# Tracing changes in a minibinder against a histidine kinase

The target was a histidine kinase, possibly a single domain of it. The site consisted largely of loops, flanked by helix and strand, with hydrophobic side chains lying among charged ones.

Target sequence: MNNWSTKPFVSAVAAILVFGGTASAGGGASKDEAVAMVKLAVTFIKEQGPEKAYPELTNKASKFRDRDLYVVVYQLDGKVLAHGSNEKFVGKDLIDAQDVDGKLYVKERVELAAKQPSFWQDYKFVNPVSKKVEPKEMYCEKLDNTAVCAGVYKL

Starting binder, 91 residues: MDIKEIIEKYKKDGIKVMAFFIEPNSGYYYVELGGKLYEFDLSWDGVSEINDEESEVGEKLKEKIESYKPKNSEEILELLEKLLEIIKENN

Predicted complex (target, then binder):
Amino acid sequence: MNNWSTKPFVSAVAAILVFGGTASAGGGASKDEAVAMVKLAVTFIKEQGPEKAYPELTNKASKFRDRDLYVVVYQLDGKVLAHGSNEKFVGKDLIDAQDVDGKLYVKERVELAAKQPSFWQDYKFVNPVSKKVEPKEMYCEKLDNTAVCAGVYKL
Amino acid sequence: MDIKEIIEKYKKDGIKVMAFFIEPNSGYYYVELGGKLYEFDLSWDGVSEINDEESEVGEKLKEKIESYKPKNSEEILELLEKLLEIIKENN
Repeated sequence: MNNWSTKPFVSAVAAILVFGGTASAGGGASKDEAVAMVKLAVTFIKEQGPEKAYPELTNKASKFRDRDLYVVVYQLDGKVLAHGSNEKFVGKDLIDAQDVDGKLYVKERVELAAKQPSFWQDYKFVNPVSKKVEPKEMYCEKLDNTAVCAGVYKL
Repeated sequence: MDIKEIIEKYKKDGIKVMAFFIEPNSGYYYVELGGKLYEFDLSWDGVSEINDEESEVGEKLKEKIESYKPKNSEEILELLEKLLEIIKENN
């Protein structure tokens, strides 16, 4: 019966668990990997609570850092709760932060999170691997009064 | 000059400036030129720091930070401009 094979045990194709090393074109993380990382981070926050989860999301040696992929968590007023590329941002209000083109990308992020449960956002940021400012697509999911995000760098 | 004007001025020289937070006594900046990233943590009521001391340019930046002590938020931006001029002149 063909319909049995379309059921859920396609979870064996949850090969995502195995392929942390699947490279996108250009050697960086893919959009699918960013989505998977955000969902992993959201589950982790729910299971462990913010007090345990946020330091681990910030920890560059954790499973939440993979090549140029990392997680950030923003309170919806612009305060950083976790930041996988720079712990100096944690606890800071970045609502007025500007990228190199003057885009108020944090203000946009919190506004989008107020309107919808998940979204993609374009801005420019330093790639922690190349050390260059590069175009970035950030995937975010709303969790309570926060946005949990991970992004990919475009070529 | 304010931070927006600084960002636009140095963009013409290929120097990319991002400003993250400007507290009463400090500001934090990324500055990137040609794949070299500088992190400036500038303070008028404390110690200013940079993340790069390994190059001739890094030594000049360190010397400027040690010799110019800002006394208010306007002078933090003046220090930022002085550091950006060093980067510009040495690249």

At the start, the binder's Met18, Phe20, Phe21, Tyr28 and Tyr30, on its first two strands, covered a surface including target Phe89, Leu94, Val100 and Phe125. Below, target residues are always marked as such; all others belong to the binder. The structures and binding effects, however plausible, were computed rather than measured.

## Valine 17 to isoleucine

With Ile17, the modelled complex seemed about as tightly bound, so the starting design remained the current lead. This first-strand position only grazed target Val100, and the larger side chain added just a brush with target Asp99.

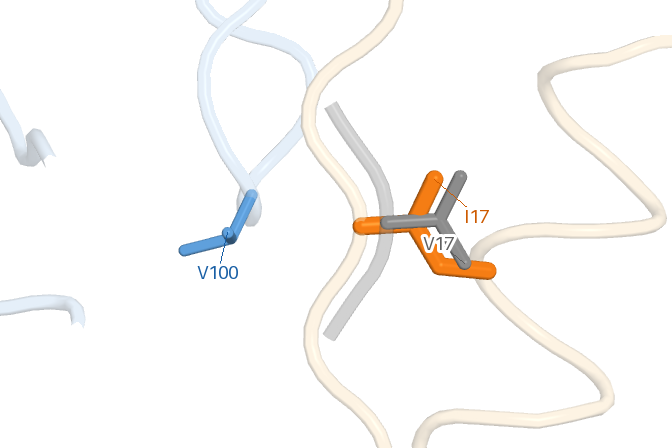
Valine 17 to isoleucine beside target Val100, with the old side chain gray, the new orange and the target blue. Only one of the repeated predictions is pictured each time, with dashes for its possible hydrogen bonds; the text follows the consensus of the predictions, so the two can differ.

## Phenylalanine 21 to proline

The predicted verdict on Pro21 was an improved binder, which became the current lead. Phenylalanine had rested against target Phe89, Lys92 and Leu94; proline met target Asp96 instead. Phe20 reached target Ala97, although Glu23 lost its salt bridge to target Lys92. Proline's constrained backbone may have seated the first strand more favorably.

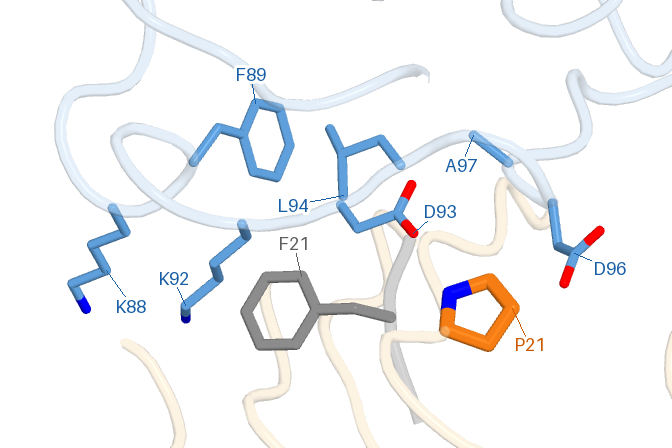
Phenylalanine 21 to proline near target Phe89, Lys92, Leu94 and Asp96.

## Lysine 11 to glycine, phenylalanine 20 to tyrosine, proline 21 to valine

This mutant looked like a far worse binder than the current lead in the prediction. Phe20 had nestled among target Phe89, Leu94, Ala97 and Phe125, whereas tyrosine only skimmed target Ala97 and Gln98, perhaps because burying its hydroxyl was costly. However, the binder also shifted, Gly11 lost the first helix's salt bridge to target Asp101, and Val21 traded target Asp96 for target Leu94.

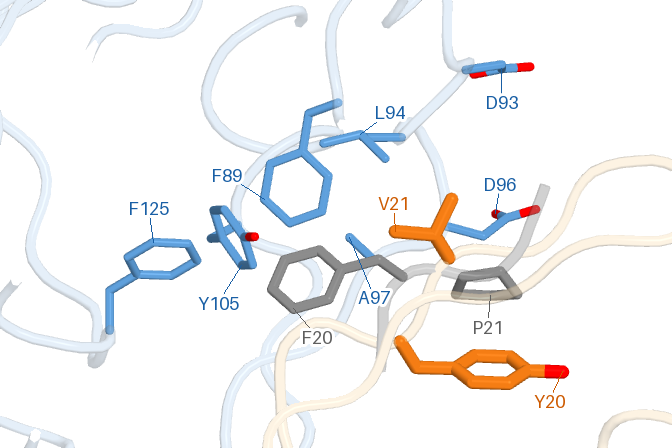
Phenylalanine 20 to tyrosine and proline 21 to valine near target Phe89, Leu94 and Phe125.

## Isoleucine 7 to arginine, lysine 16 to glutamine, valine 17 to isoleucine, isoleucine 22 to phenylalanine

Put simply, these changes were predicted to make the binder stick more tightly, and all were kept. On the first helix, Ile7 had leaned on target Gln98 and Val100. Arginine hydrogen-bonded to target Gln98 and the backbone of target Asp99 and Val100, a plausible benefit of offering a long donor to an exposed loop, though it was not tested alone. Gln16 kept target Val100 but lost target Val133, while positions 17 and 22 retained their partners.

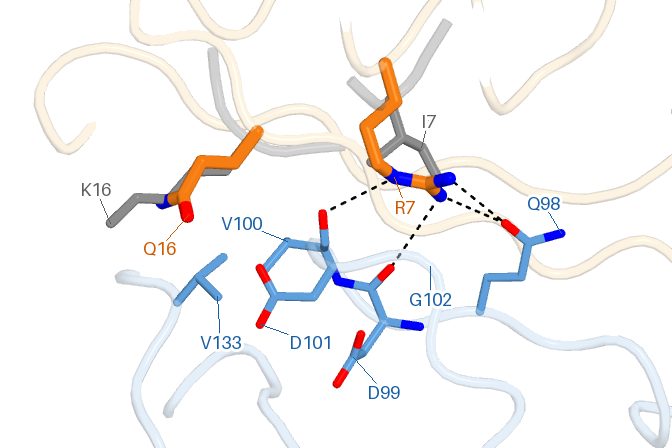
Isoleucine 7 to arginine and lysine 16 to glutamine near target Gln98, Asp99, Val100 and Val133.

## Alanine 19 to glycine, phenylalanine 22 to asparagine, glutamate 32 to arginine

The computed interaction suffered badly. Ala19, on the first strand, had shared a backbone hydrogen bond with target Gln98; glycine lost it, possibly through added flexibility. Arg7's hydrogen bonds vanished too. Asn22 still met target Lys92, but Arg32, on the second strand, left target Val133.

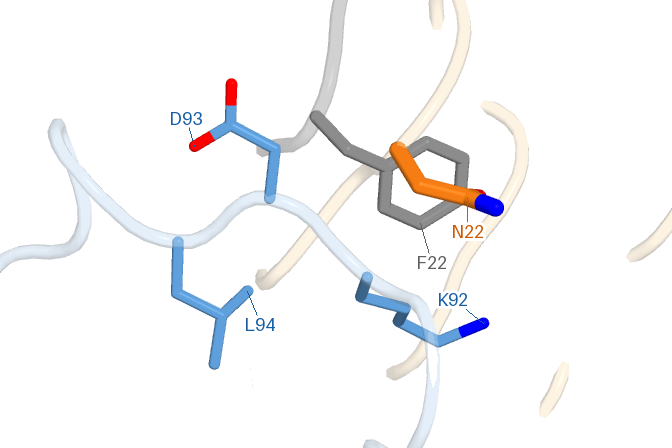
Phenylalanine 22 to asparagine near target Lys92, Asp93 and Leu94.

## Methionine 18 to tyrosine, phenylalanine 20 to proline, tyrosine 28 to alanine, glutamate 39 to aspartate

With these changes, the modelled complex seemed far more loosely bound. The binder could not be placed reliably, leaving its new contacts unknown. Removing the rings of Phe20 and Tyr28, both previously against target Phe89, may have stripped away important hydrophobic contact.

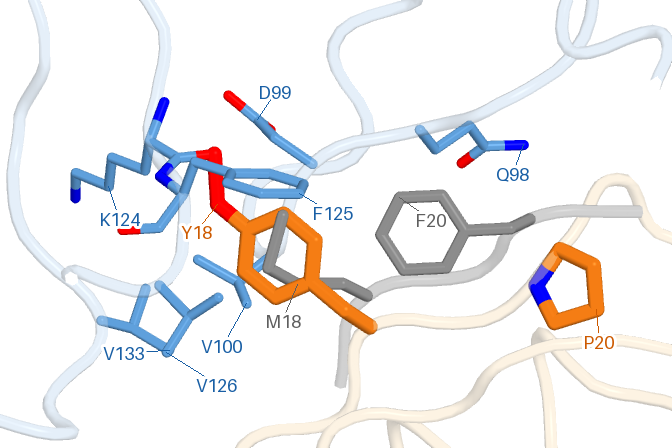
Methionine 18 to tyrosine and phenylalanine 20 to proline with target Asp99, Val100 and Phe125.

## Alanine 19 to tyrosine

The predicted verdict on Tyr19 was a severely impaired binder. The backbone bond to target Gln98 disappeared, as did Arg7's bond to that residue and Pro21's contact with target Asp96. In this setting, the bulky ring apparently disturbed the pairing of strand and loop.

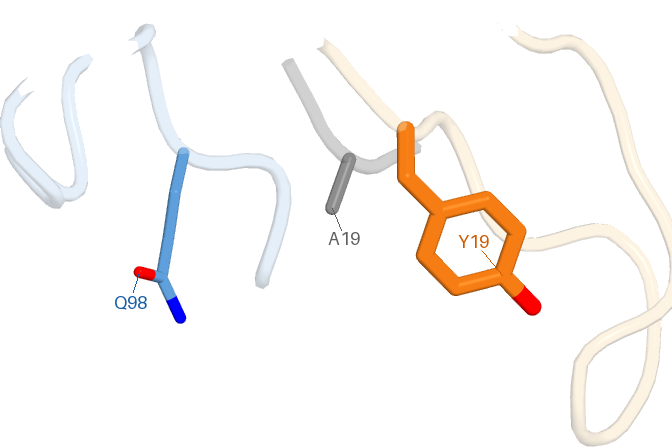
Alanine 19 to tyrosine beside target Gln98.

## Arginine 7 to histidine, alanine 19 to histidine

As modelled, this mutant looked far worse than the current lead. Neither histidine held a lasting contact, so both positions lost their hydrogen bonds to the loop around target Gln98. His7 probably lacked arginine's reach.

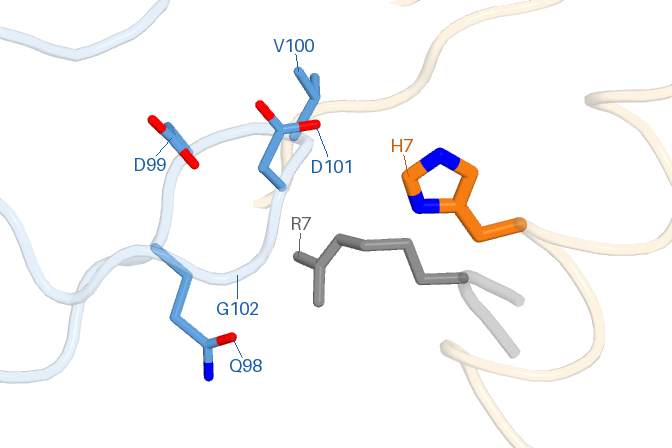
Arginine 7 to histidine near target Gln98, Asp99 and Val100.

## Alanine 19 to leucine, tyrosine 28 to methionine, glutamate 32 to tryptophan

These changes were expected to make the binder stick much less tightly. Leu19 lost the backbone bond to target Gln98, and Arg7 released the target backbone, again suggesting a disturbed grip on the loop. Met28 kept target Lys88 and Phe89 but lost target Lys92, while Trp32 added target Lys132.

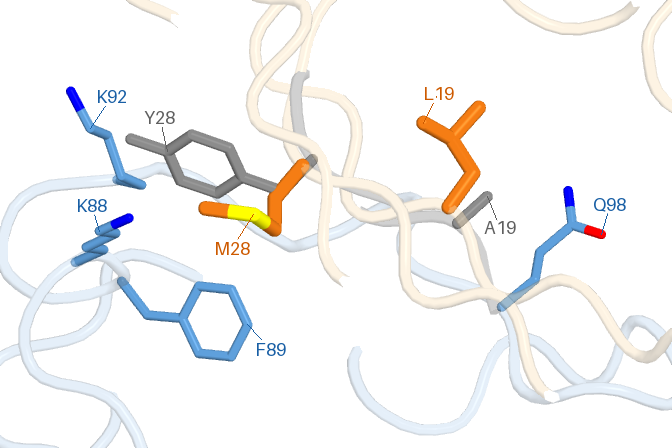
Tyrosine 28 to methionine and alanine 19 to leucine with target Lys88, Phe89 and Gln98.

## Leucine 37 to phenylalanine

The predicted interaction suffered with Phe37. Both side chains reached target Val126 from the third strand. Glu32 lost target Val133, but contacts formed elsewhere, leaving no clear explanation.

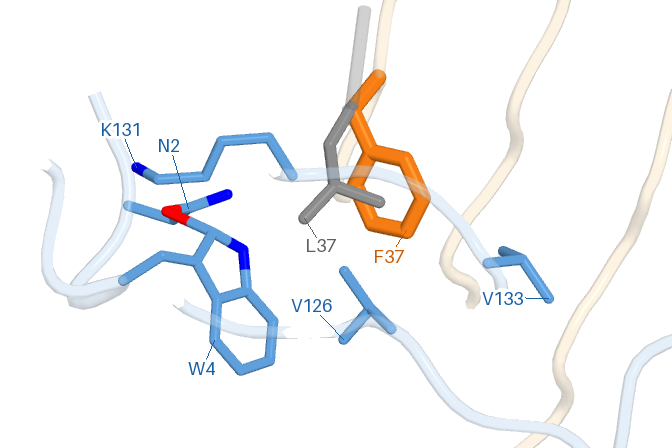
Leucine 37 to phenylalanine near target Val126, Lys131 and Val133.

## Arginine 7 to isoleucine, glutamine 16 to lysine

With these reversions, the computed complex seemed more loosely bound. Both positions let go of the loop around target Val100, and Ala19 lost its bond to target Gln98. Isoleucine's side chain cannot donate hydrogen bonds, which may have mattered here.

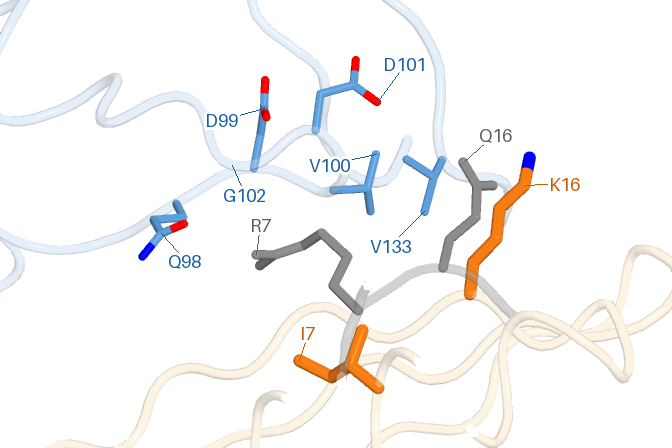
Arginine 7 to isoleucine and glutamine 16 to lysine near target Gln98 and Val100.

## Methionine 18 to alanine, tyrosine 28 to phenylalanine

The computed verdict was an improved binder, and both changes entered the current lead. Ala18 kept target Asp99 but gave up target Val100 and Phe125, while Phe28 retained target Lys88, Phe89 and Lys92. The binder shifted, bringing Phe20 against target Tyr105 and Phe22 against target Leu94. Trimming the side chains may have let their neighbors settle better.

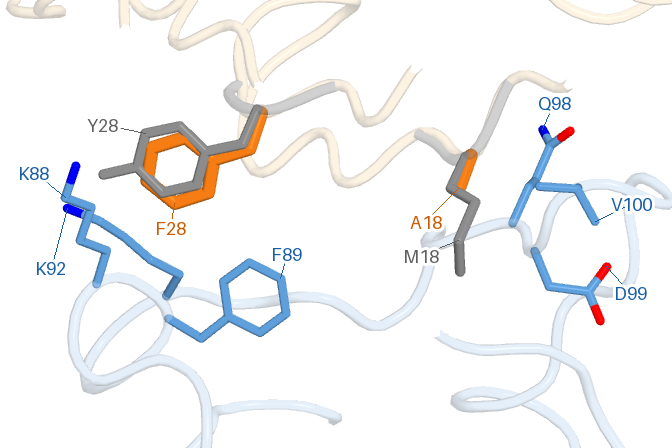
Methionine 18 to alanine and tyrosine 28 to phenylalanine near target Phe89 and Asp99, with the old binder superimposed on the new placement.

## Arginine 7 to isoleucine, valine 47 to lysine

This mutant looked worse than the current lead in the prediction. Ile7 touched target Gln98 without arginine's hydrogen bonds, and Lys47, in a loop, lost a glancing contact with target Lys7. The binder moved, and new salt bridges to target Asp101 and Lys88 apparently failed to compensate.

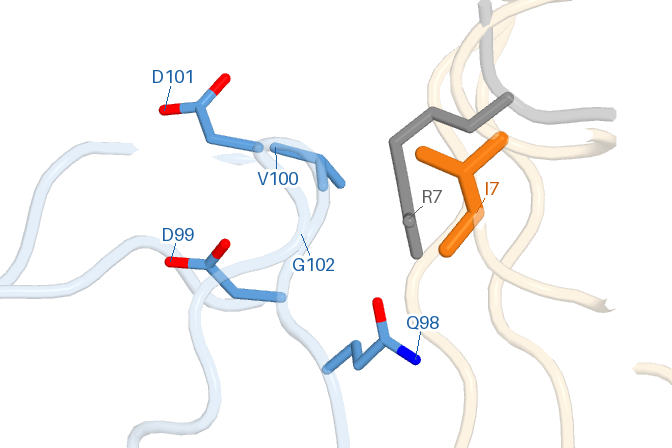
Arginine 7 to isoleucine near target Gln98, Val100 and Gly102.

## Glutamate 32 to tryptophan, glutamate 49 to phenylalanine, asparagine 72 to arginine

This mutant was predicted to stick much as before and was not kept. As the binder shifted, Trp32 extended beyond target Val133 to target Val100 and Val126 and hydrogen-bonded to the backbone of target Lys131. Losing the salt bridge between loop residue Glu49 and target Lys88 may have offset this. Position 72 stayed off the interface.

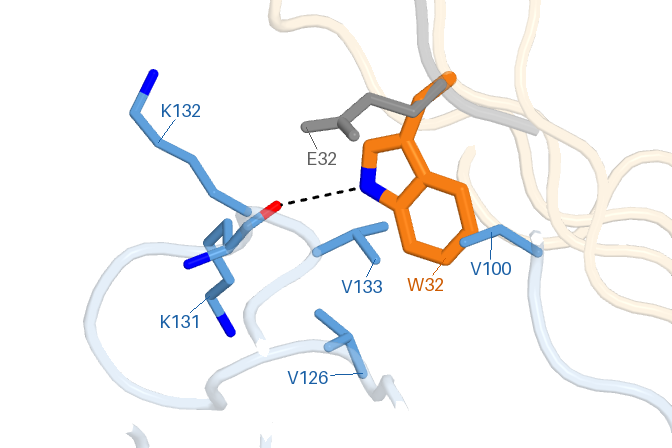
Glutamate 32 to tryptophan near target Val100, Val126, Lys131 and Val133.

## Proline 21 to lysine, phenylalanine 22 to lysine, leucine 79 to phenylalanine

The modelled interaction suffered. Lys21 left target Asp96 and approached target Lys92, where like charges probably repelled. Lys22 lost the ring's contacts with target Lys92 and Leu94, and Phe79, on the third helix, lost target Trp4.

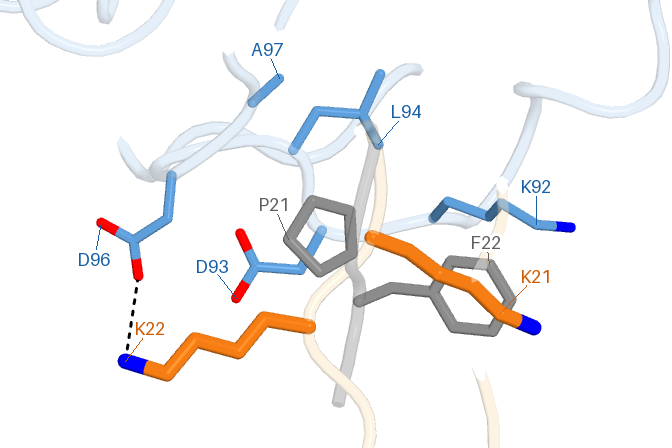
Proline 21 to lysine and phenylalanine 22 to lysine near target Lys92, Leu94 and Asp96.

## Alanine 18 to serine, phenylalanine 22 to valine, glutamate 32 to aspartate, leucine 37 to tyrosine

With these changes, the predicted complex seemed far more loosely bound. The binder shifted, the smaller Val22 missed target Leu94, and Arg7 lost its bond to target Asp99. The other changed positions kept their partners, so the contacts hardly explained so large a decline.

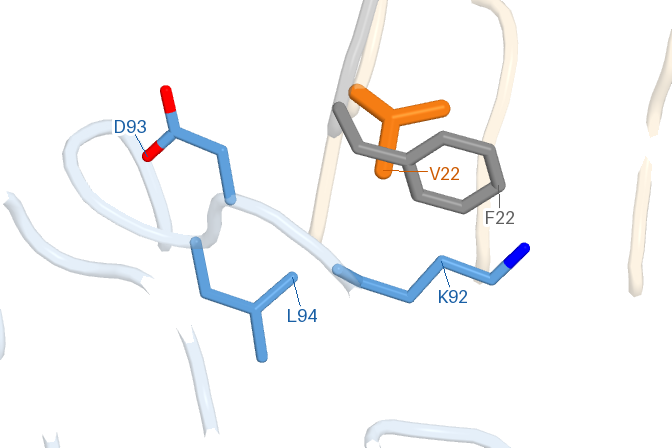
Phenylalanine 22 to valine near target Lys92 and Leu94.

## Arginine 7 to isoleucine, glutamine 16 to lysine, isoleucine 17 to valine, phenylalanine 22 to isoleucine

The predicted verdict was a roughly equivalent binder, and the current lead stood. Arginine's hydrogen bonds disappeared and Ile22 missed target Leu94, while positions 16 and 17 kept their contacts. In the shifted complex, Lys11 paired with target Asp101, Phe20 regained target Leu94 and Tyr30 regained target Phe89, perhaps balancing the losses.

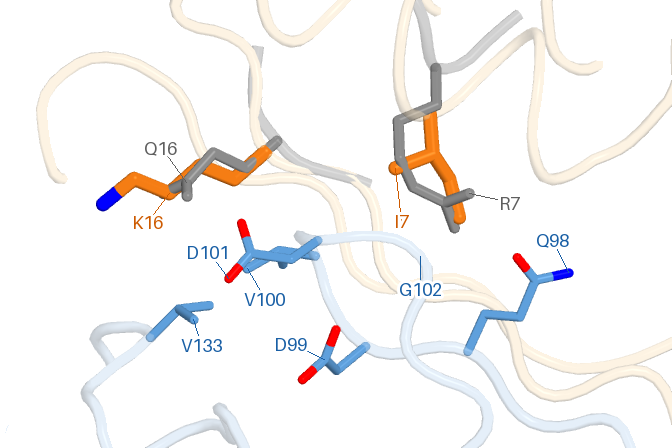
Arginine 7 to isoleucine and glutamine 16 to lysine near target Gln98, Val100 and Asp101.

## Alanine 19 to tyrosine, glycine 27 to serine, phenylalanine 40 to leucine

As modelled, this mutant looked better than the current lead and replaced it. This time Tyr19 preserved the backbone bond to target Gln98 and also lay against that residue. The binder shifted, and Phe20 regained target Leu94. Positions 27 and 40, on the second and third strands, made no lasting target contact before or after. Their changes, or the inherited Ala18 and Phe28, may have helped accommodate tyrosine.

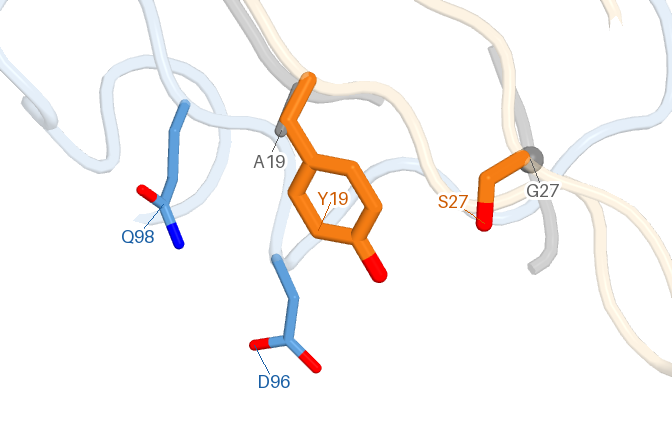
Alanine 19 to tyrosine and glycine 27 to serine with target Asp96 and Gln98.

## What this target wants from a binder

That last mutant was the best overall, predicted to bind far better than the starting design.

Final sequence: MDIKEIREKYKKDGIQIAYFPFEPNSSFYYVELGGKLYELDLSWDGVSEINDEESEVGEKLKEKIESYKPKNSEEILELLEKLLEIIKENN

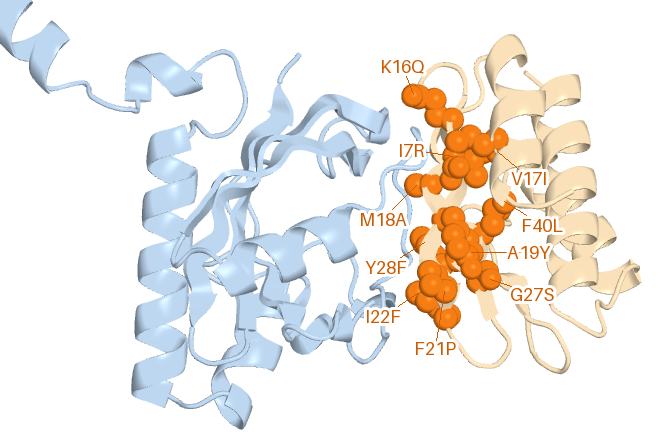
The final complex, with the target pale blue, the binder pale orange and side chains differing from the start as orange spheres.

The predictions favored an aromatic face, made of Phe20, Phe22, Phe28 and Tyr30, over target Phe89, Leu94 and Phe125. They preferred proline to phenylalanine at 21 and leucine to phenylalanine at 37, and accepted a small alanine at 18. At the rim, acidic Asp41 and Glu49 paired with target Lys88.

They also favored hydrogen bonds to the loop around target Gln98. Every mutant that lost position 19's backbone bond fared worse, and whether tyrosine fitted there depended on the surrounding sequence. Arg7 supplied a long donor, though one combination did about as well without it.

The predictions argued against replacing Phe20, removing the ring at 28 or placing lysines beside target Lys92, although each of those warnings came from mutants carrying several changes.